The target was a HEAT repeat domain-containing protein from Mycobacteroides.

Target sequence: MTELDHTRVGVDDDEYYTRLDFQPLEKAIPVQDAWLSLMFDTINSMTGAEARSLDDLQVGGSREAVPVLASYLYRIPSRNLQCGILSVLGKKQYRPDSVDALIKAYRDFAGAHDRGGTRMQWYISDAIDGPVSEKQIEEIFGLIDALPNKLDADFLLTAVARTKKQRERAVLLIKEVLESALANNDNPDDPAPVAAGIAVGAAGKLRDPRLYAPLKVMADTPNSWMRDRVKRALAQCEPKRESER

Starting nanobody, numbered sequentially along the chain: EVQLQASGGGFVQPGGSLRLSCAASGYIWSIIAIGWFRQAPGKEREFVSAIQGSKSGFTYYADSVKGRFTISRDNSKNTVYLQMNSLRAEDTATYYCAPSYRPGGYDYASVYDYWGQGTQVTVSS

Folding the sequences together gives this model.
Amino acid sequence: MTELDHTRVGVDDDEYYTRLDFQPLEKAIPVQDAWLSLMFDTINSMTGAEARSLDDLQVGGSREAVPVLASYLYRIPSRNLQCGILSVLGKKQYRPDSVDALIKAYRDFAGAHDRGGTRMQWYISDAIDGPVSEKQIEEIFGLIDALPNKLDADFLLTAVARTKKQRERAVLLIKEVLESALANNDNPDDPAPVAAGIAVGAAGKLRDPRLYAPLKVMADTPNSWMRDRVKRALAQCEPKRESER
Amino acid sequence: EVQLQASGGGFVQPGGSLRLSCAASGYIWSIIAIGWFRQAPGKEREFVSAIQGSKSGFTYYADSVKGRFTISRDNSKNTVYLQMNSLRAEDTATYYCAPSYRPGGYDYASVYDYWGQGTQVTVSS
């Protein structure tokens, strides 16, 4: 490793990581393209690929690129481009290796935000969500348990809902999040919390009758997209209820 | 700062179709959602549709357009499309697209931070 490889800034340095995001586009785009070209050249040299864009890596690519993608995640001074790399790492052709890198990044980027104030952990949880092993599900439960507020678990909830060996733990967790979201949403005119919508989706994946009651309370939400999601999850958690739409 | 530009509006007869485009000037991976809103004269901006910009790709529709409009994204062109079918006179409005940088109620205009110029859609015989 070179001294340049060891001079990475701390992951909580939002000033460094948003540097290109706040620059005028005419100045930022050439620098963004240069960083991406370095990454693509490294991947292509290593794997024999011909990647020329993040899109190429999303539709093609191989697990051999994961170490490079993970390295550049920590090096690129753009939260926007980090989100692009996270989107690639989340694709099925990079799993399961990419999930281990994403779990590490989830811990490392605690407290990190993009230029708009969104937690980087939100984007990382979206990338984690997908096919995961039971060992990885255990680690993801650990991530959720460490959160000060489980409403911040985001897409980790849908990831753990894939469990085959820890269904009871997942059901109790999702029930807790649904009930917490109900307790904290007293104003029907406020935007529906994203956590509630994600937890509704996780409940539908689990198909457990213990989740029916909190879902039924949510059924009168004023938000139309939440209403449709709740109706779908209700059907999935009611094993004797089959309805034609 | 990434700019979103709406285009593709025009005049169409009732029952007709149009496709609107929302083209970005740069990389949009940190944009949580891209939303379409519309505004008729003298009215507030009204939610039409939104698409999550992340891997999840969830789509959202106002009840008034459900089944008639389809939102989609072309990653290779950094463009979001709104396919509008079975158009009605009440669809006449200026249509705007905007980015959201935060998770939230994608049907609220306050979730979207930047508004470009709109594109006019006029449905009339």
């Amino acid at each position: 490793m070179t001294e340049l490889d060891h001079t990475r800034v701390g992951v909580d340095d939002d000033e460094y990581y948003t540097r290109l995001d706040f620059q005028p586009l005419e100045k930022a785009i050439p620098v963004q393209d240069a960083w991406l070209s370095l990454m693509f050249d490294t991947i292509n040299s290593m794997t024999g690929a011909e990647a020329r864009s993040l899109d190429d890596l999303q539709v093609g690519g191989s697990r051999e690129a994961v170490p490079v993608l993970a390295s550049y995640l920590y090096r690129i001074p753009s939260r926007n481009l980090q989100c692009g790399i996270l989107s690639v790492l989340g694709k099925k052709q990079y799993r399961p290796d990419s999930v281990d890198a994403l779990i590490k990044a989830y811990r490392d980027f605690a407290g990190a935000h993009d230029r708009g104030g969104t937690r980087m952990q939100w984007y990382i949880s979206d990338a984690i969500d997908g096919p995961v092993s039971e060992k990885q599900i255990e680690e993801i439960f650990g991530l959720i348990d460490a959160l000060p507020n489980k409403l911040d678990a985001d897409f980790l909830l849908t990831a753990v809902a894939r469990t085959k060996k820890q269904r009871e733990r997942a059901v109790l967790l999702i029930k807790e999040v649904l009930e917490s979201a109900l307790a904290n949403n007293d104003n029907p005119d406020d935007p529906a919390p994203v956590a509630a919508g994600i937890a509704v989706g996780a409940a539908g994946k689990l198909r457990d009758p213990r989740l029916y009651a909190p879902l039924k309370v949510m059924a009168d939400t004023p938000n139309s997209w939440m209403r449709d999601r709740v109706k779908r999850a209700l059907a999935q958690c009611e094993p004797k209820r089959e309805s034609e739409r | 700062e990434v700019q979103l530009q709406a285009s593709g509006g025009g005049f169409v007869q009732p029952g007709g179709s149009l496709r609107l485009s929302c083209a970005a000037s740069g990389y949009i991976w940190s944009i949580i959602a891209i939303g379409w809103f519309r505004q008729a004269p003298g009215k507030e901006r009204e939610f039409v549709s939104a698409i999550q910009g992340s891997k999840s790709g969830f789509t959202y529709y106002a009840d008034s357009v459900k089944g008639r409009f389809t939102i989609s994204r072309d990653n290779s062109k950094n463009t979001v499309y709104l396919q509008m079918n079975s158009l009605r006179a009440e669809d006449t409005a200026t249509y705007y697209c905007a980015p959201s940088y935060r998770p939230g109620g994608y049907d609220y205009a306050s979730v979207y931070d930047y508004w470009g110029q709109g594109t006019q859609v006029t449905v009339s015989s």

All structures were computed, and every judgement of binding rests on a prediction about the interface rather than a measurement.

The first mutant combined S to Y at position 56 in CDR2 with Y to G at position 108 in CDR3. The pair was predicted to be neutral, so the starting design remained the baseline. S56 had hydrogen-bonded to target D126, whereas the longer tyrosine bonded to D129 and lay against F155. Glycine gave up the hold Y108 had on the target's D189 to P191 loop, so a gain and a loss may have cancelled.

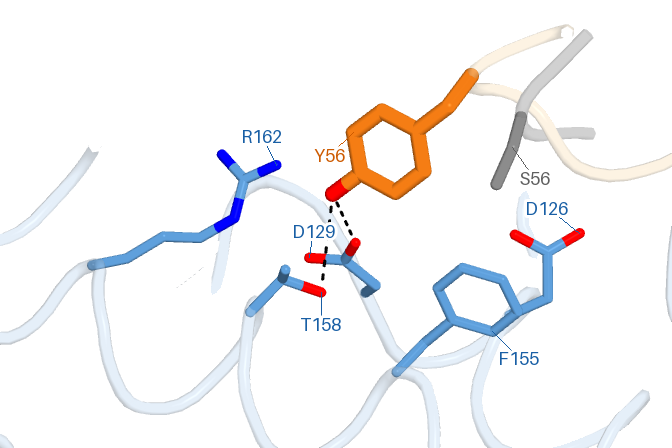
S to Y at position 56 near target D126, D129 and F155, with the old side chain gray, the new one orange and target residues blue. Each close-up shows one of several predicted models, with close polar atoms joined by dashes; the text counts only contacts that most of the models share.

D to E at position 113 in CDR3 ranked worse and was dropped. Neither acid made steady contact with the target. The salt bridge from binder E1 to target R115 disappeared, but the neutral mutant had lost it too, so the contacts offered no clear explanation.

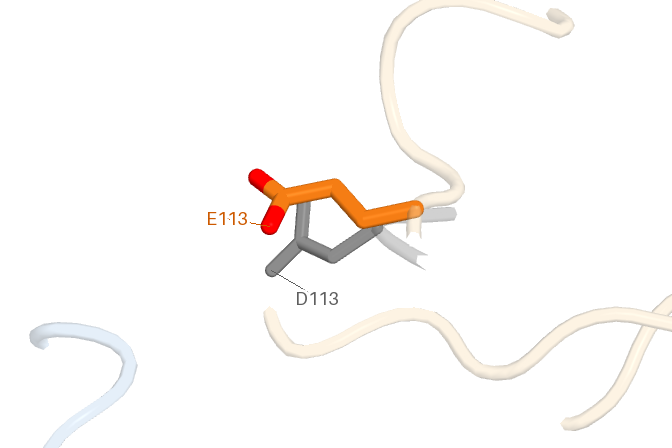
D to E at position 113, with no target residue near enough to draw.

Y to H at position 108 was predicted to be beneficial and became the baseline. Histidine stayed against target P191 but gave up tyrosine's contact with D190 and its hydrogen bond to the D189 backbone. Binder S54 also switched from target W122 to F155. The smaller ring may have fitted this loop more easily, though the contacts alone did not show why.

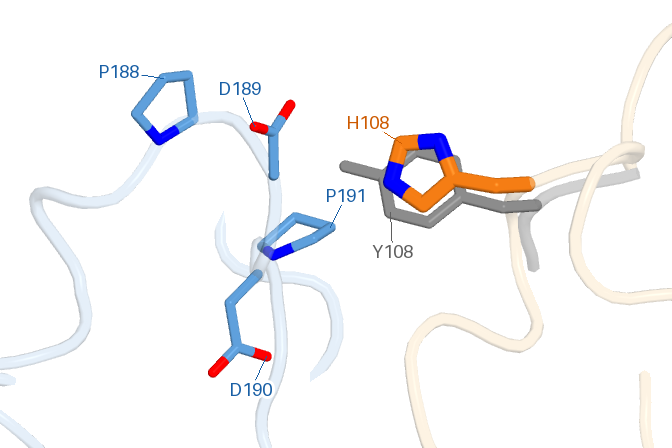
Y to H at position 108 beside target P188, D189, D190 and P191.

In CDR1, W to Y at position 29 with S to Y at position 30 ranked better, and both were carried forward. Y29 kept the contacts with target L54 and G84 and the backbone hydrogen bond to N80, while trading C83 for L81. Where S30 had bonded to target N80 and Y123, Y30 lay against C83, Y123 and D126 and hydrogen-bonded to D126. The two rings plausibly covered these helices well, but the pose also shifted, and neither substitution could be credited alone.

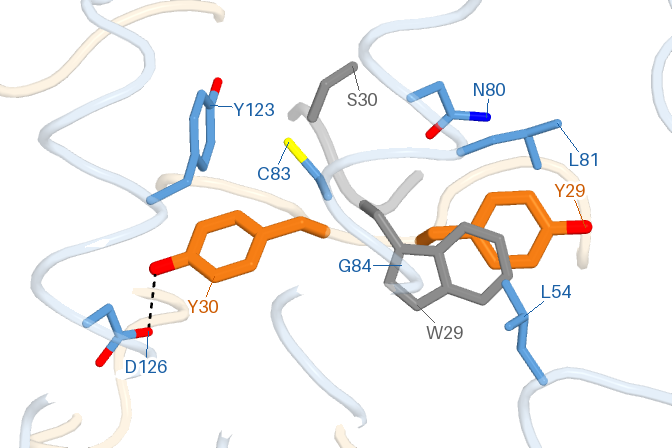
W to Y at position 29 and S to Y at position 30 among target L54, N80, L81, C83, G84, Y123 and D126.

The next mutant paired Y to S at position 30 with Y to F at position 101 in CDR3. It ranked worse, leaving the baseline in place. Serine regained its hydrogen bonds to target N80 and Y123 but lost D126, and the pose moved again. F101 kept the backbone bond to target T118, which needs no side-chain hydroxyl. That made the missing ring at 30 the likelier cause, though it was not isolated.

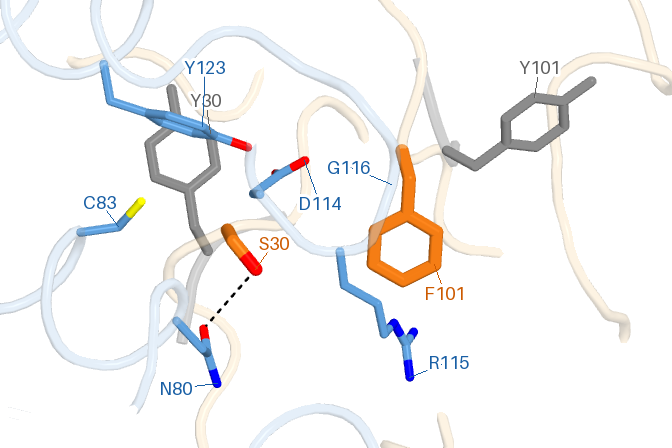
Y to S at position 30 and Y to F at position 101, with the old binder laid onto the new pose near target N80, C83, R115 and Y123.

R to H at position 102 with D to Y at position 107, both in CDR3, was predicted to be strongly deleterious and was discarded. R102 had formed a salt bridge with target D189, and D107 had only grazed W225. The mutant could not be placed reliably, so its contacts were unreadable. Histidine, shorter and mostly uncharged, would replace that salt bridge poorly, but the bulk of Y107 could also have mattered.

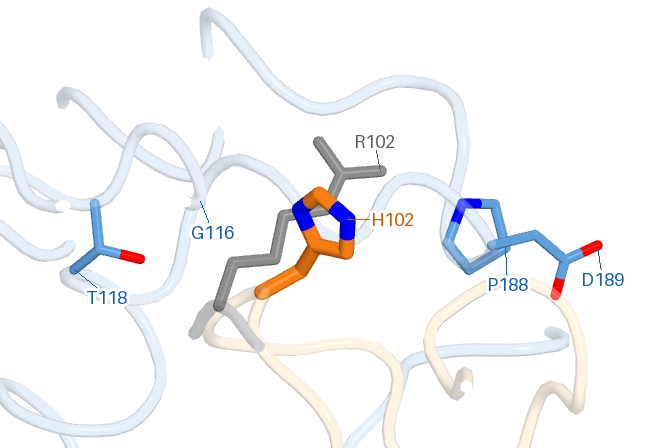
R to H at position 102 near target T118, P188 and D189.

G to F at position 53 in CDR2 with G to A at position 104 in CDR3 ranked better and gave a new baseline. G53 had made no steady contact, and phenylalanine only brushed target W122 and D126. G104 had skimmed target V194, while alanine rested against D189. In CDR1, I28 gained target L25, although Y30 lost its bond to D126. With so little new contact from the substitutions themselves, replacing flexible glycines may have helped by steadying the loops.

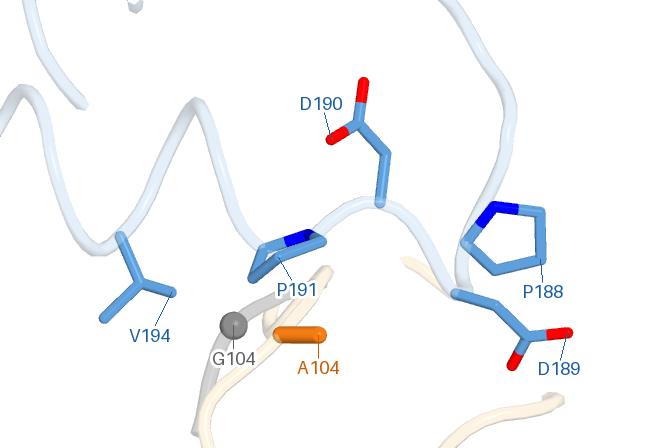
G to A at position 104 beside target P188 to P191 and V194.

S to D at position 54 in CDR2 was predicted to be deleterious and was not kept. Aspartate retained serine's contact with target F155 but put a negative charge close to D126, so repulsion was the likely cost. Binder Q52 and F58 also lost their contacts with target W122 and I198, respectively.

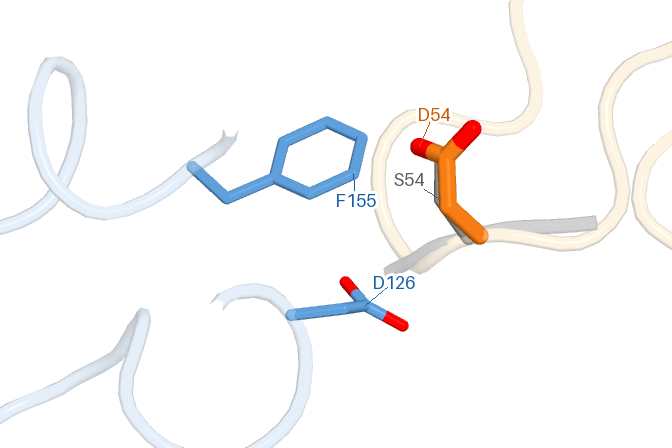
S to D at position 54 next to target D126 and F155.

Y to W at position 29 with S to G at position 110 in CDR3 ranked far worse, and the baseline stood. Tryptophan touched target L54 and Q58, abandoning the N80 to G84 stretch and the backbone bond to N80. Binder D63 also lost its salt bridge to target R227. S110 had only a marginal contact with target P188 and glycine had no steady one, which pointed to the larger ring, although a looser CDR3 could have contributed.

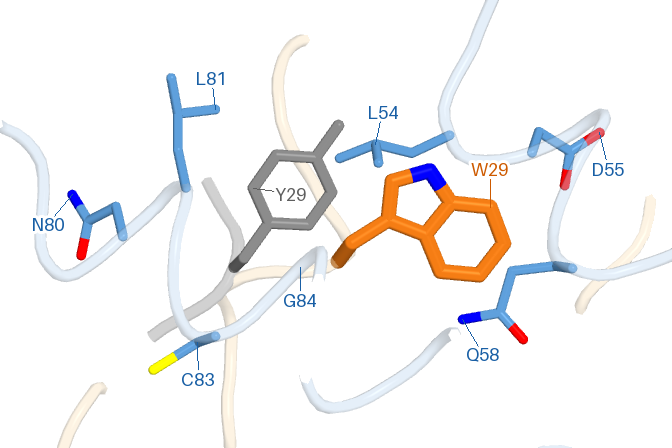
Y to W at position 29 near target L54, Q58, N80, L81, C83 and G84.

P to I at position 103 in CDR3 ranked worse and was set aside. Proline had nestled among target T118, W122 and V194. Isoleucine missed V194, and binder D107 lost target W225. Since both side chains are nonpolar, proline's compact shape and its restraint on the backbone probably mattered more than hydrophobicity.

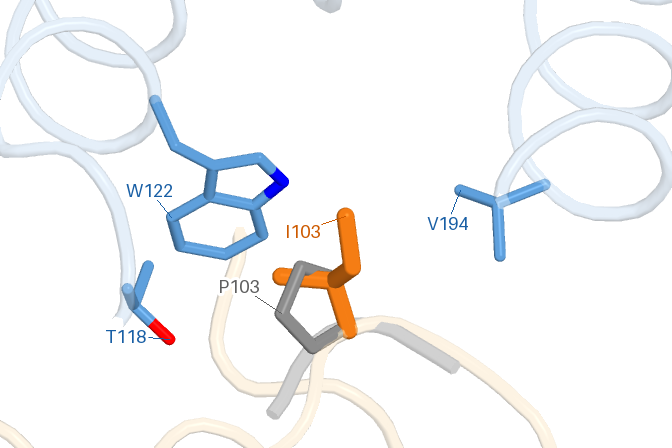
P to I at position 103 against target T118, W122 and V194.

In CDR2, Q to Y at position 52 with K to N at position 55 was predicted to be strongly deleterious, so neither was retained. Y52 kept glutamine's contact with target W122 and added F155. K55 had hydrogen-bonded to the target backbone at G90, D126, A127 and D129, while the shorter asparagine reached only D126. Lysine's long, charged arm suits backbone carbonyls, and losing that network probably outweighed any relief from repulsion by target R95. Y52 may have shared the blame.

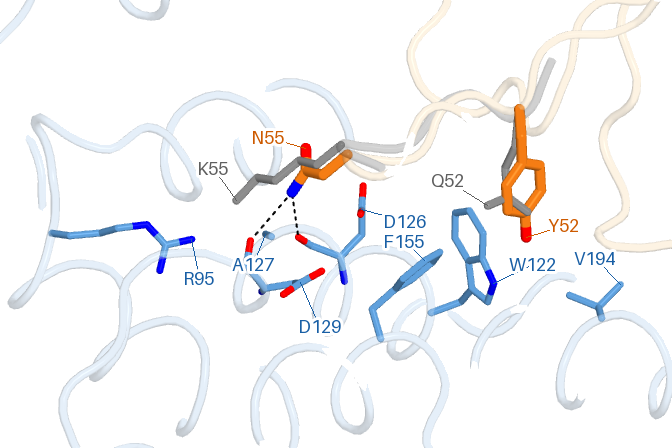
Q to Y at position 52 and K to N at position 55 near target R95, W122, D126, A127, D129 and F155.

S to N at position 54 with A to M at position 104 ranked far worse and left the baseline unchanged. N54 touched target W122 and D126 in place of F155, and M104 met P191 in place of D189. In CDR1, Y27 lost its backbone bond to target N80 and I28 lost L25. Either larger side chain may have nudged the binder out of its seat.

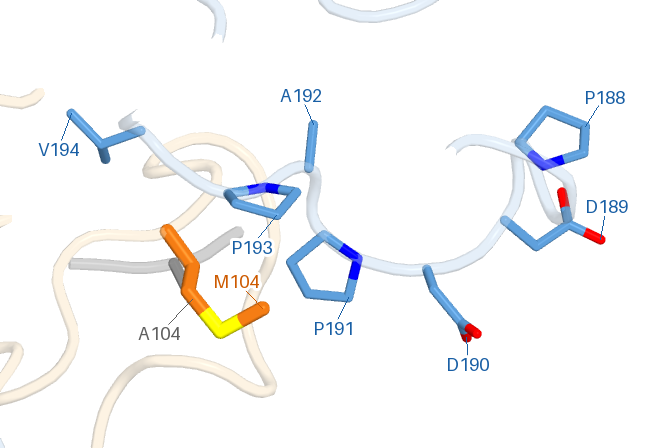
A to M at position 104 along target P188 to V194.

Q to N at position 52 with F to W at position 53 was predicted to be strongly deleterious and was also discarded. Q52 had lain against target W122, with F53 at the edge of W122 and D126. No dependable binding geometry emerged for the mutant. Shortening one side chain while enlarging its neighbour may have spoiled the fit of CDR2, but there were no contacts to confirm it.

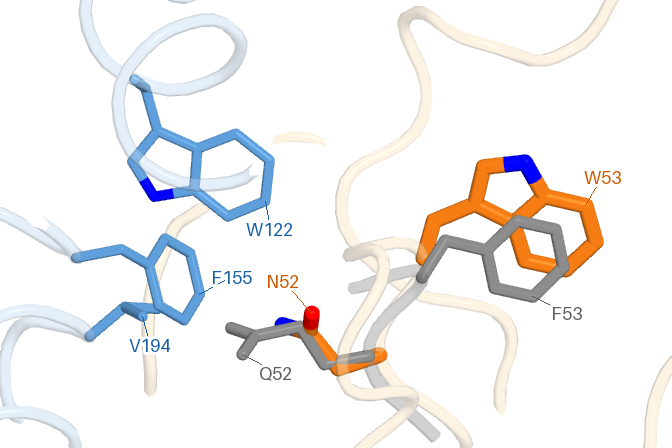
Q to N at position 52 and F to W at position 53 near target W122, F155 and V194.

Y to W at position 29 with A to G at position 104 ranked far worse and was not adopted. This time tryptophan kept most of tyrosine's partners, losing target L81 and adding Q58 and S87. However, binder Y27 left target I29 and N80 for the region around D21, and I28 lost L25. G104 gave up target D189 and merely skimmed V194. The larger ring may have displaced CDR1, or glycine may have loosened CDR3.

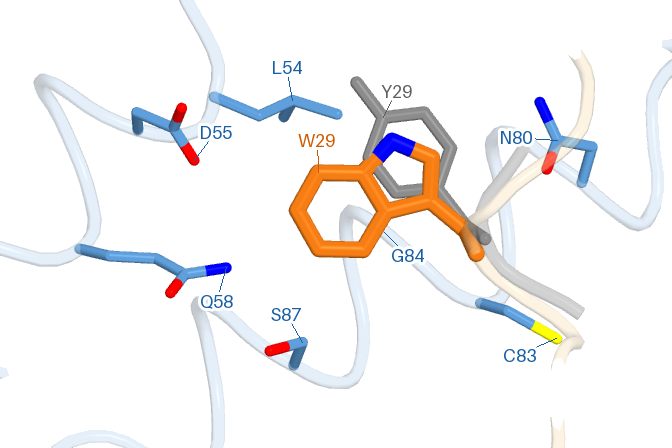
Y to W at position 29 among target L54, Q58, N80, C83, G84 and S87.

The best design was therefore the seventh mutant, which carried Y29, Y30, F53, A104 and H108. It ranked far better than the start and had a confidently modelled interface.

Final sequence: EVQLQASGGGFVQPGGSLRLSCAASGYIYYIIAIGWFRQAPGKEREFVSAIQFSKSGFTYYADSVKGRFTISRDNSKNTVYLQMNSLRAEDTATYYCAPSYRPAGYDHASVYDYWGQGTQVTVSS

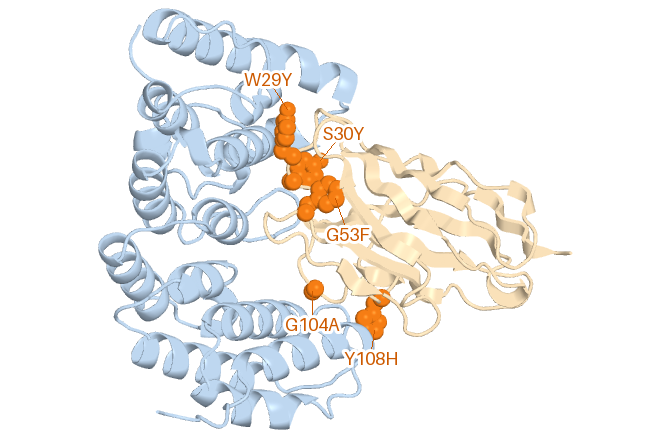
The final complex, with the target pale blue, the binder pale orange and side chains that differ from the start as orange spheres.

The predictions favored a binder that engaged this target with all three loops. In CDR1, they preferred tyrosine at 29, against target L54 and N80 to G84, and at 30, which ended up against N80 and R115. The backbones of Y27 and Y29 bonded to target N80. In CDR2, they favored glutamine at 52 on target W122, a small uncharged residue at 54 by F155, and a long, positive lysine at 55 reaching the target backbone.

In CDR3, they favored arginine at 102 for target D189, proline at 103 for T118, W122 and V194, and alanine at 104 and histidine at 108 along the P188 to P191 loop. Framework Y60 lay against target W225, while D63 and K66 formed salt bridges with R227 and D228, though none of these was varied.

The clearest things to avoid were an acid at 54, isoleucine at 103 and glutamate at 113. With less certainty, because they came in paired substitutions, the predictions also disfavored returning to tryptophan at 29, enlarging 104 to methionine, and removing the positive charge at 55 or 102.